Student: The target is a NUDIX domain-containing protein from Streptosporangiales: MTREKSMPQLTFAQKAVIVDRDRILLVRKSAADPHNPGLWELPGGRLKTPMEPLAEQITREVLEETGFHVVPDQIIDLWDWQMPVGREIVRVIAVSRLCRVLGDPGKPCRARDDYLDEQAWHPLGLLGGLDVIPSQKPTMQRLPELIPSLSG
The binder is a 71-residue miniprotein, and its starting sequence is: MKKRLVITVEVKPKNATKEIKKLLKERFPAFDLKTGIAKMSPEDAYKMLLFLYAQGVKFDVKFTITEEDVN

A model of the two together, with the target as the first chain:
Amino acid sequence: MTREKSMPQLTFAQKAVIVDRDRILLVRKSAADPHNPGLWELPGGRLKTPMEPLAEQITREVLEETGFHVVPDQIIDLWDWQMPVGREIVRVIAVSRLCRVLGDPGKPCRARDDYLDEQAWHPLGLLGGLDVIPSQKPTMQRLPELIPSLSG
Amino acid sequence: MKKRLVITVEVKPKNATKEIKKLLKERFPAFDLKTGIAKMSPEDAYKMLLFLYAQGVKFDVKFTITEEDVN
């Protein structure tokens, strides 16, 4: 069977680096997650199409996942990973995009209902000890050095 | 003296037609027609990669991390 000459399936994602002082907001996969139970990740997700407006895509994903309205700012990192899906390899190209909360960072506009303390503010200096989804470790490790001190 | 990390992304379209290369140069001034490579910020690179994907153009992407002094 030699018909499989196609390129790997490709998808694109934006991950929000939501900053408040020296902390960023992360979400944690539920214990029931089939792939990454209990692991922390940046909020965000894949684009529906390559033409989707980037600012709207990330603000929608953040609102859905965290309950916060945010203002997106610059993209500060780009990385990729590959993962097997059946017999195919899917390549994900992702960016880390700075975001700021509109309003009180202690009070999301709406409650998250599928619960588990699946979100928390984490100090930038302590990310190295956090159980992070492997695909996001590269950007997570760089974030303290990509984000200047915000509590200056 | 303050330093920060700077990410530079190299994007190389692999099977772009002459028409696509002309469009790339018009839309992405960092695209160098002689080398066939664009060196850009993560944001500009992401936009270029999305454009290439929408055009069905394959690519290589590579990034480098450097330190930059902040004045």
Where on the target does this binder sit?

Tutor: It sits mostly on a greasy patch. Target strands supply Leu10, Phe12, Ile76, Leu78, Ile93 and Val95, and nearby loops and a helix add Leu47, Pro50 and Leu54. Around that patch lie charged residues: Asp77, Asp80, Arg91, Arg142 and Glu145. The binder covers the greasy part mainly with its helix 2 and reaches the rest with strands 1 and 3. Both the structures and the binding outcomes discussed here are computed by a prediction model, not measured.

Student: Trial 1 makes two substitutions on the binder's helix 2, Pro42 to His and Tyr46 to His. What happens?

Tutor: The predicted effect is strongly negative, so the parent remains the starting design. In the parent, Pro42 rests against target Ile76 and Asp77. Tyr46 is far busier: it touches Phe12, Gln14, Leu54, Leu78, Ile93 and Val95, and its side chain hydrogen-bonds to the backbone of Ala13. The double variant has no reliably modelled placement, so its new contacts can't be read. A likely reason is that histidine is smaller and more polar than tyrosine, which suits a greasy patch less well, but the trial doesn't separate the two changes.

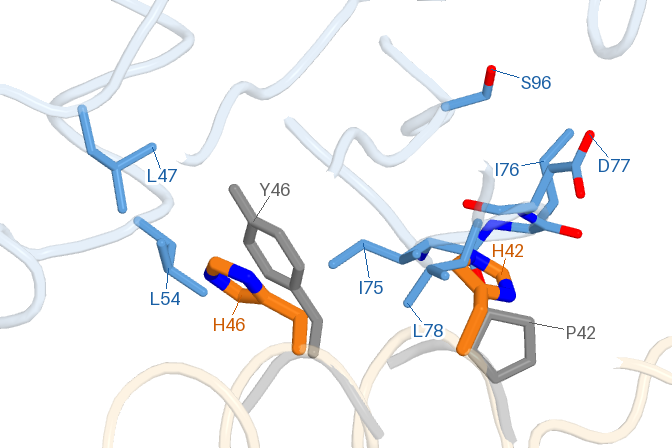
Pro42 to His and Tyr46 to His laid onto the earlier design's pose, with old side chains gray, new ones orange, and target residues including Leu54, Ile76, Asp77 and Leu78 in blue. Dashes in these pictures mark polar contacts in a single prediction; the text follows the consensus of the predictions, so the two can differ.

Student: Trial 2 pairs Val9 to Ala, on strand 1, with Leu50 to Phe, on helix 2. Does the larger ring help?

Tutor: No, this pair ranks far worse, and the parent is unchanged. Val9 has only a light contact with target Leu78, while Leu50 nestles among Phe12, Leu47, Pro50 and Leu54. Once again the variant's placement is too uncertain to read. Phenylalanine may be too bulky for a space that leucine fills, though the loss can't be pinned on either substitution alone.

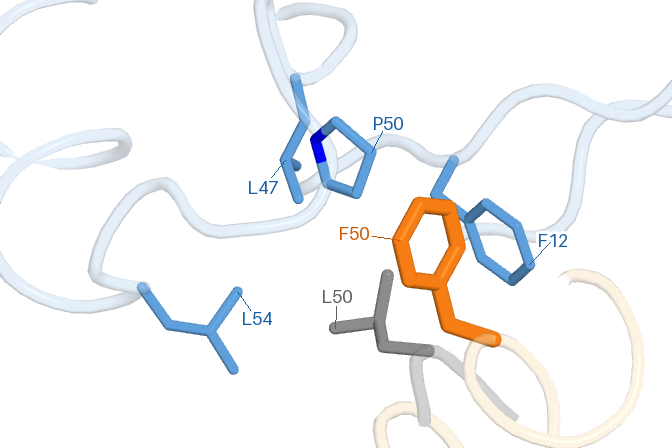
Leu50 to Phe, shown with target residues Phe12, Leu47, Pro50 and Leu54.

Student: Trial 3 changes one residue, Tyr46 to Arg. Could a long, charged side chain work there?

Tutor: It is predicted to impair binding by a wide margin, so tyrosine stays. This time the substitution stands alone, so the loss belongs to position 46. The model gives no dependable position for Arg46. The probable problem is a positive charge placed where Tyr46 meets mostly greasy residues, such as Phe12, Leu54 and Ile93.

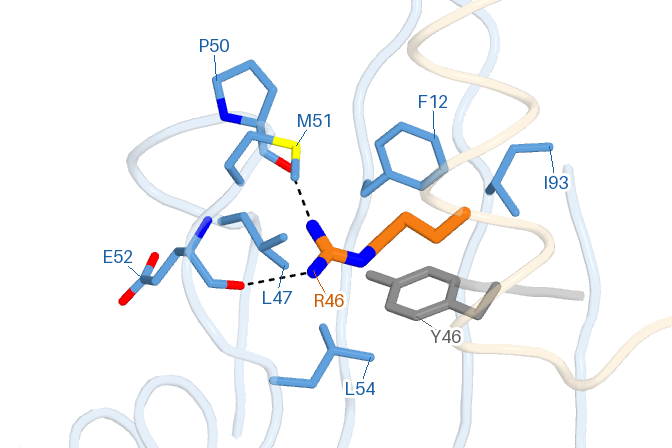
Tyr46 to Arg, shown with target residues including Phe12, Leu47, Pro50, Leu54 and Ile93.

Student: Trial 4 combines Leu5 to Ile, on strand 1, with Tyr53 to Glu, on helix 2. How does that fare?

Tutor: The ranking hardly moves, and the parent is kept. Ile5 keeps Leu5's backbone pairing with target Glu145 and its contact with Leu146, and it also reaches Arg142. Tyr53 touches Leu10, Phe12 and Pro50, and its side chain hydrogen-bonds to the backbone of Leu10. Glu53 loses that bond but still lies against all three residues. A charged side chain would not be expected to suit this spot, and the contacts don't explain why the pair is tolerated.

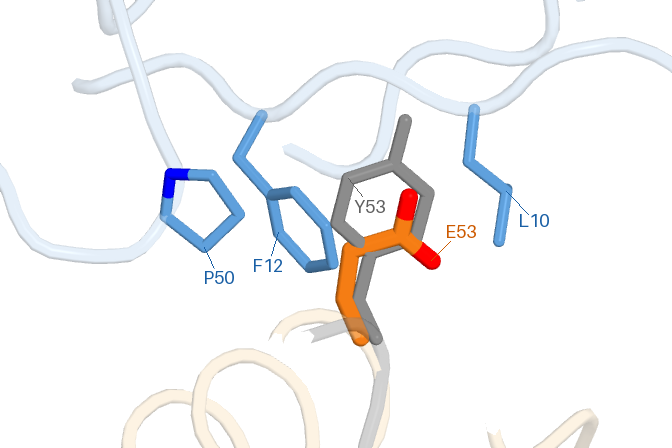
Tyr53 to Glu, shown with target residues Leu10, Phe12 and Pro50.

Student: Trial 5 swaps in two greasy residues on helix 2, Tyr46 to Leu and Leu50 to Ile. Is greasiness enough?

Tutor: Apparently not: the modelled interface deteriorates, and the parent stands. Leu46 still meets Phe12, Leu54 and Val95, but it loses Gln14, Leu78, Ile93 and the hydrogen bond to Ala13. Ile50 keeps Phe12 and Pro50 but gives up Leu47 and Leu54. Leucine probably cannot replace the reach and polar group of tyrosine, although Ile50 may share the blame.

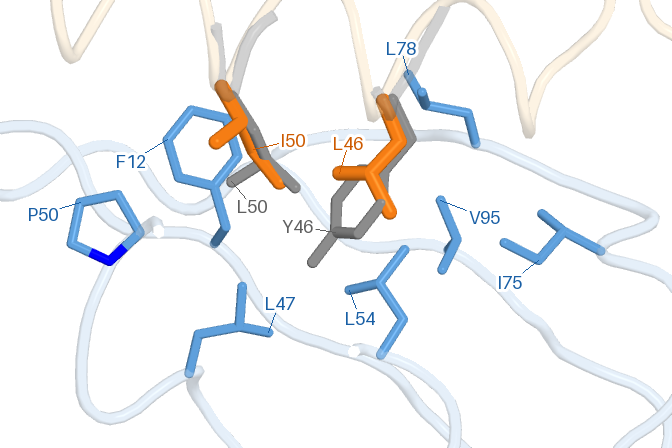
Tyr46 to Leu and Leu50 to Ile, shown with target residues including Phe12, Leu47, Leu54, Leu78 and Val95.

Student: Trial 6 is a single substitution on strand 1, Arg4 to Gln. What does removing that charge do?

Tutor: The predicted effect is positive, and Gln4 carries forward into a new parent. The residue itself does little: Arg4 lightly touches target Glu145, and Gln4 lightly touches Leu146. The larger changes are next door. Lys2 now reaches Pro148, and Lys3 takes over both contact and backbone pairing with Glu145 from Leu5, while Ile7 loses Leu146. The gain may come from this resettling of the strand, but the contacts don't show why glutamine would cause it.

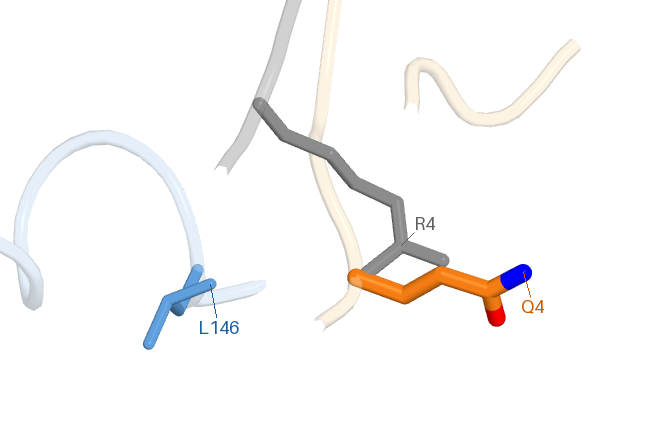
Arg4 to Gln, with the old binder laid onto the new pose and target residue Leu146 shown.

Student: Trial 7 puts a small polar residue on strand 1, Leu5 to Thr. Does the new parent suffer?

Tutor: There is no clear change, so Leu5 stays. In this parent, Leu5 touches Asp77, Arg142 and Leu146. Thr5 keeps only Asp77 but adds a hydrogen bond to it. Elsewhere, Ile65 gains contact with Trp79 and Arg142, and Glu67 with Arg142. The lost greasy contact may be roughly balanced by these polar and neighboring gains.

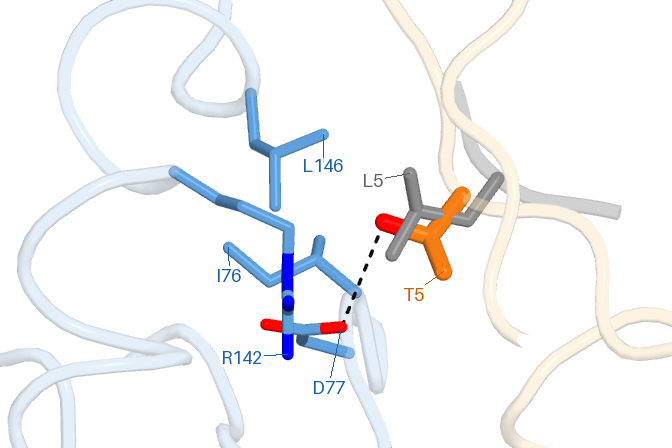
Leu5 to Thr, shown with target residues Ile76, Asp77, Arg142 and Leu146.

Student: Trial 8 joins Lys3 to Val, on strand 1, with Tyr53 to Asn, on helix 2. What is the result?

Tutor: A large predicted loss, and the parent is retained. Val3 has no lasting contact with the target, so Lys3's backbone pairing with Glu145 is gone, though Leu5 picks up a similar one. Asn53 still touches Leu10 and Phe12 but loses Pro50 and the hydrogen bond to Leu10. The whole binder also shifts. Asparagine is probably too small and polar to cover what tyrosine covers, but Val3 may contribute as well.

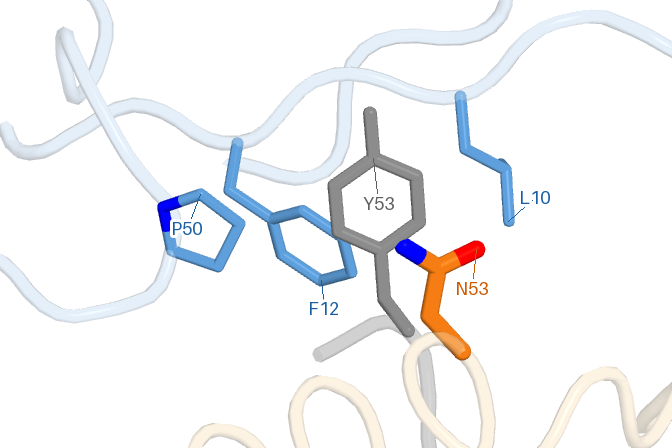
Tyr53 to Asn, shown with target residues Leu10, Phe12 and Pro50.

Student: Trial 9 tests position 53 alone, with Tyr53 to His. Is a smaller ring acceptable?

Tutor: It ranks worse, so Tyr53 is kept. His53 still lies against Leu10, Phe12 and Pro50, but the hydrogen bond to Leu10 disappears. The pose shifts too: Lys2 leaves Pro148 and Lys3 leaves Glu145, while Leu5, Ile7 and Phe59 gain contacts with Glu145, Leu146 and Ile93 respectively. Histidine's more polar ring may be a poorer match for these greasy neighbors.

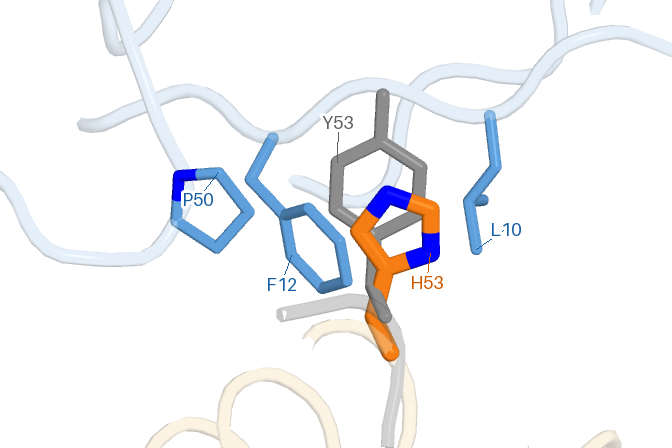
Tyr53 to His, shown with target residues Leu10, Phe12 and Pro50.

Student: Trial 10 trims a side chain on helix 2, Pro42 to Ala. Does so small a cut matter?

Tutor: Yes, the predicted effect is negative, and Pro42 remains in the parent. Proline touches both Ile76 and Asp77, whereas Ala42 touches only Asp77. The simplest inference is that alanine is too small to cover Ile76.

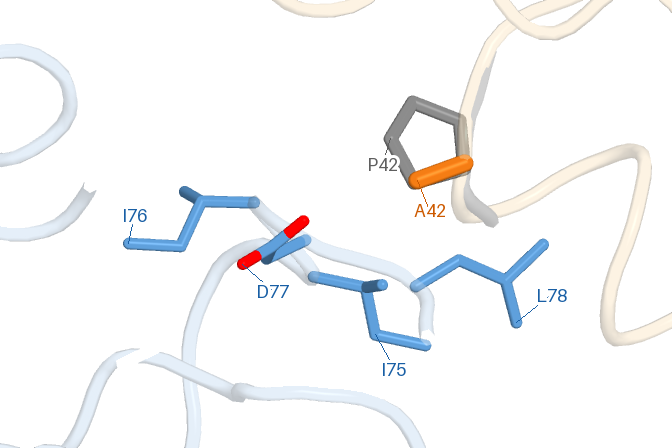
Pro42 to Ala, shown with target residues Ile75, Ile76, Asp77 and Leu78.

Student: Trial 11 changes two lysines, Lys2 to Arg near the start of the chain and Lys47 to Met on helix 2. Which way does it go?

Tutor: Neither way to any real extent, so the parent keeps both lysines. Arg2 holds the same contact with Pro148, as might be expected when one positive charge replaces another. Met47 makes fuller contact with Leu54 than Lys47 does, but neighboring Tyr46 loses Gln14. Those small effects may cancel.

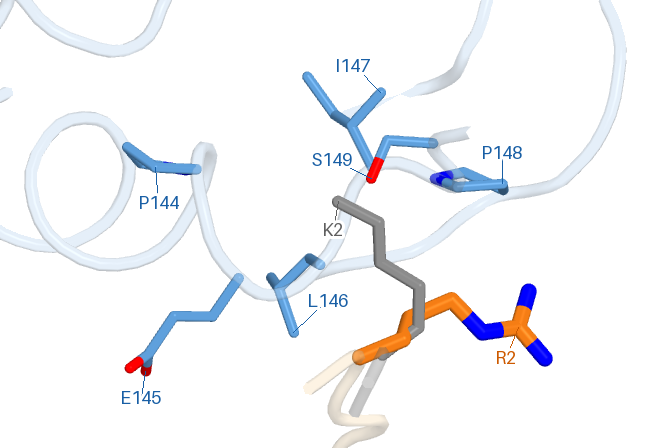
Lys2 to Arg, shown with target residues including Glu145, Leu146 and Pro148.

Student: Trial 12 brings Leu50 to Met, on helix 2, together with Ile65 to Trp, on strand 3. Do larger or more flexible side chains pay off?

Tutor: They rank far worse as a pair, and the parent holds. Met50 keeps Phe12 but loses Leu47 and Pro50. Trp65 rests on Arg142, where Ile65 has only light contacts with Asp77, Leu78 and Arg142. Lys2 and Lys3 also lose their contacts with Pro148 and Glu145, although Leu5 gains Glu145. Methionine may fill leucine's space less well, but Trp65 could equally be the cause.

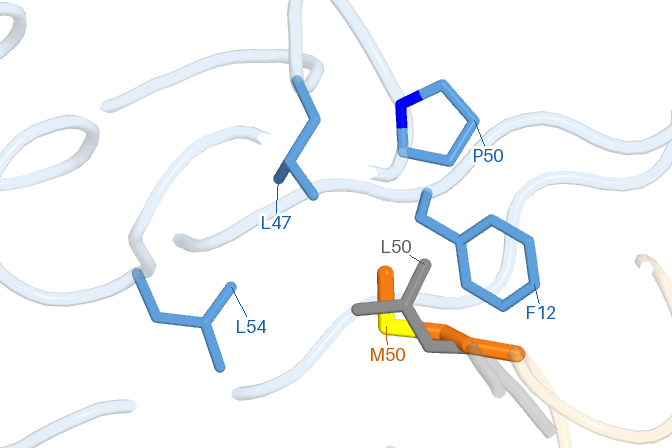
Leu50 to Met, shown with target residues Phe12, Leu47, Pro50 and Leu54.

Student: Trial 13 changes two aromatics, Tyr53 to Phe on helix 2 and Phe63 to Trp on strand 3. What does the prediction say?

Tutor: The pair is predicted to improve binding, and both substitutions carry forward into the new parent. Phe53 gives up the hydrogen bond to Leu10 yet keeps Leu10, Phe12 and Pro50. Trp63 keeps Phe63's contacts with Leu78, Trp79 and Asp80 and adds Ile93. Lys47 also gains Leu54. The larger aromatic surface of tryptophan may outweigh the lost bond, but no trial separates the two substitutions.

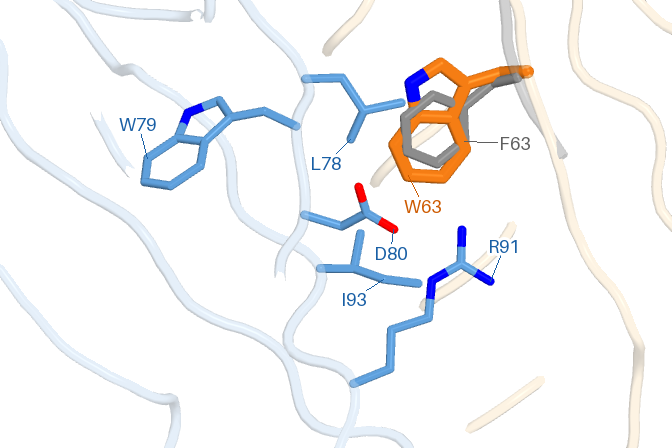
Phe63 to Trp, shown with target residues Leu78, Trp79, Asp80, Arg91 and Ile93.

Student: Trial 14 keeps position 53 greasy but removes the ring, with Phe53 to Ile. Does it hold up?

Tutor: No, there is a large predicted loss, and Phe53 stays. Ile53 still meets Leu10 and Phe12 but no longer Pro50. Trp63 gains a side-chain hydrogen bond to the backbone of Leu78, while Lys2 and Lys3 lose Pro148 and Glu145. Isoleucine is smaller and lacks a flat ring, which probably leaves this spot less well covered.

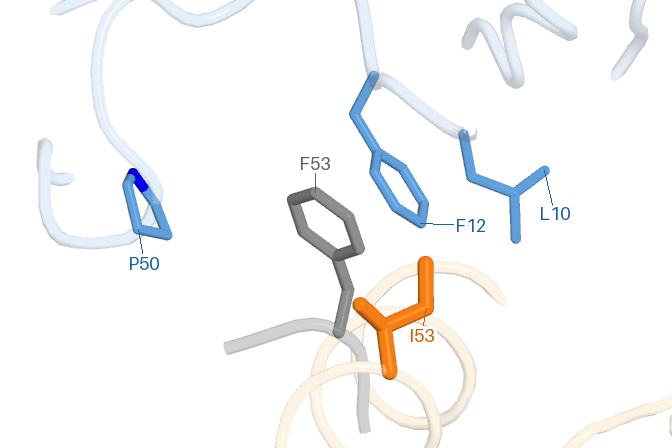
Phe53 to Ile, shown with target residues Leu10, Phe12 and Pro50.

Student: Trial 15 combines Pro42 to Asn, on helix 2, with Val61 to Tyr, on strand 3. Can added polar groups help?

Tutor: The pair ranks far worse, so neither is adopted. Asn42's side chain hydrogen-bonds to the backbone of Ile76, and the residue touches Asp77 and Leu78, but it loses proline's greasy contact with Ile76. Tyr61 hydrogen-bonds to Asp80 and touches Asp80, Arg91 and Ile93, replacing the bond from Val61's backbone to Arg91. Lys2 and Lys3 again lose their contacts. The new local contacts look favorable, so they don't explain the size of the loss.

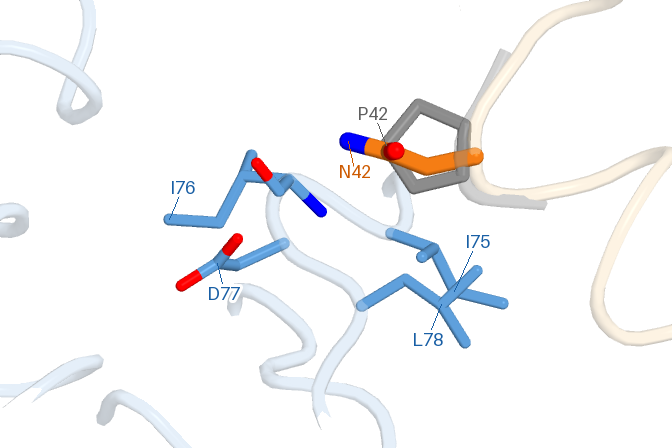
Pro42 to Asn, shown with target residues Ile75, Ile76, Asp77 and Leu78.

Student: Trial 16 returns to strand 1 with Gln4 to Leu. Does a greasy residue do better there?

Tutor: It makes no clear difference, and Gln4 is kept. Gln4 has only a slight contact with Leu146, and Leu4 has no lasting one. A side chain that contributes so little can probably be exchanged at little cost.

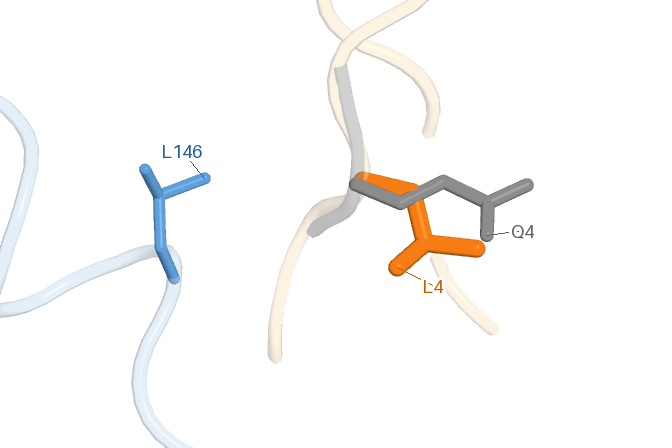
Gln4 to Leu, shown with target residue Leu146.

Student: Which design stands at the end, and how does it differ from the start?

Tutor: The best is the parent from trial 13, with Arg4 to Gln, Tyr53 to Phe and Phe63 to Trp. It ranks far better than the starting design, and its interface is modelled with confidence, though whether it really binds is unknown. The final sequence is: MKKQLVITVEVKPKNATKEIKKLLKERFPAFDLKTGIAKMSPEDAYKMLLFLFAQGVKFDVKWTITEEDVN

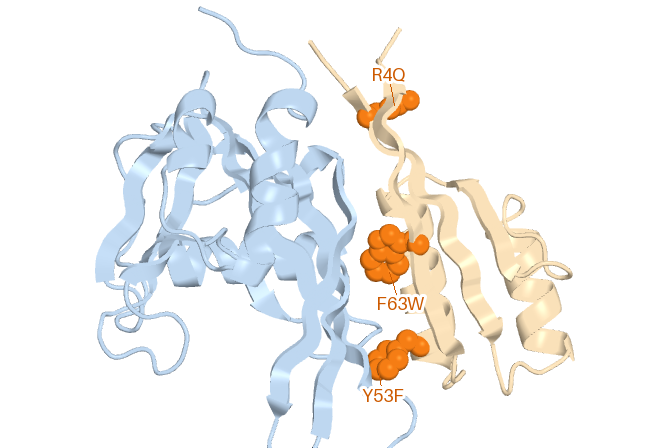
The whole final complex, with the target pale blue, the binder pale orange, and the side chains that differ from the start shown as orange spheres.

Student: So what does this target want from a binder?

Tutor: The predictions favor a greasy, well-fitted helix 2 above all. Position 46 wants tyrosine, which covers a broad patch and hydrogen-bonds to Ala13; arginine alone fails badly there, and histidine and leucine fail in pairs. Position 42 favors proline against Ile76 and Asp77, since alanine alone is worse and pairs containing histidine or asparagine are much worse. Position 50 appears to want leucine, but phenylalanine, isoleucine and methionine were each tried only alongside another substitution.

Position 53 favors a large aromatic against Leu10, Phe12 and Pro50. Phenylalanine does well alongside Trp63, while histidine and isoleucine do worse on their own. Glutamate, tolerated when paired with Ile5, is an unexplained exception. Position 63 seems to suit tryptophan, with the same doubt about shared credit.

Strand 1 is more forgiving. Position 5 accepts threonine, and isoleucine in a pair, while position 4 accepts glutamine or leucine, with arginine ranking below glutamine. Still, Lys3's backbone pairing with Glu145 is worth protecting, because it is missing in several of the poorer variants, though that is only an association. What to avoid is charge at position 46, trimming at position 42, and trusting a new hydrogen bond to make up for lost greasy contact. One loose end is binder Glu67, which sits near target Glu145 with the same charge; no trial changes it, so it remains an open question.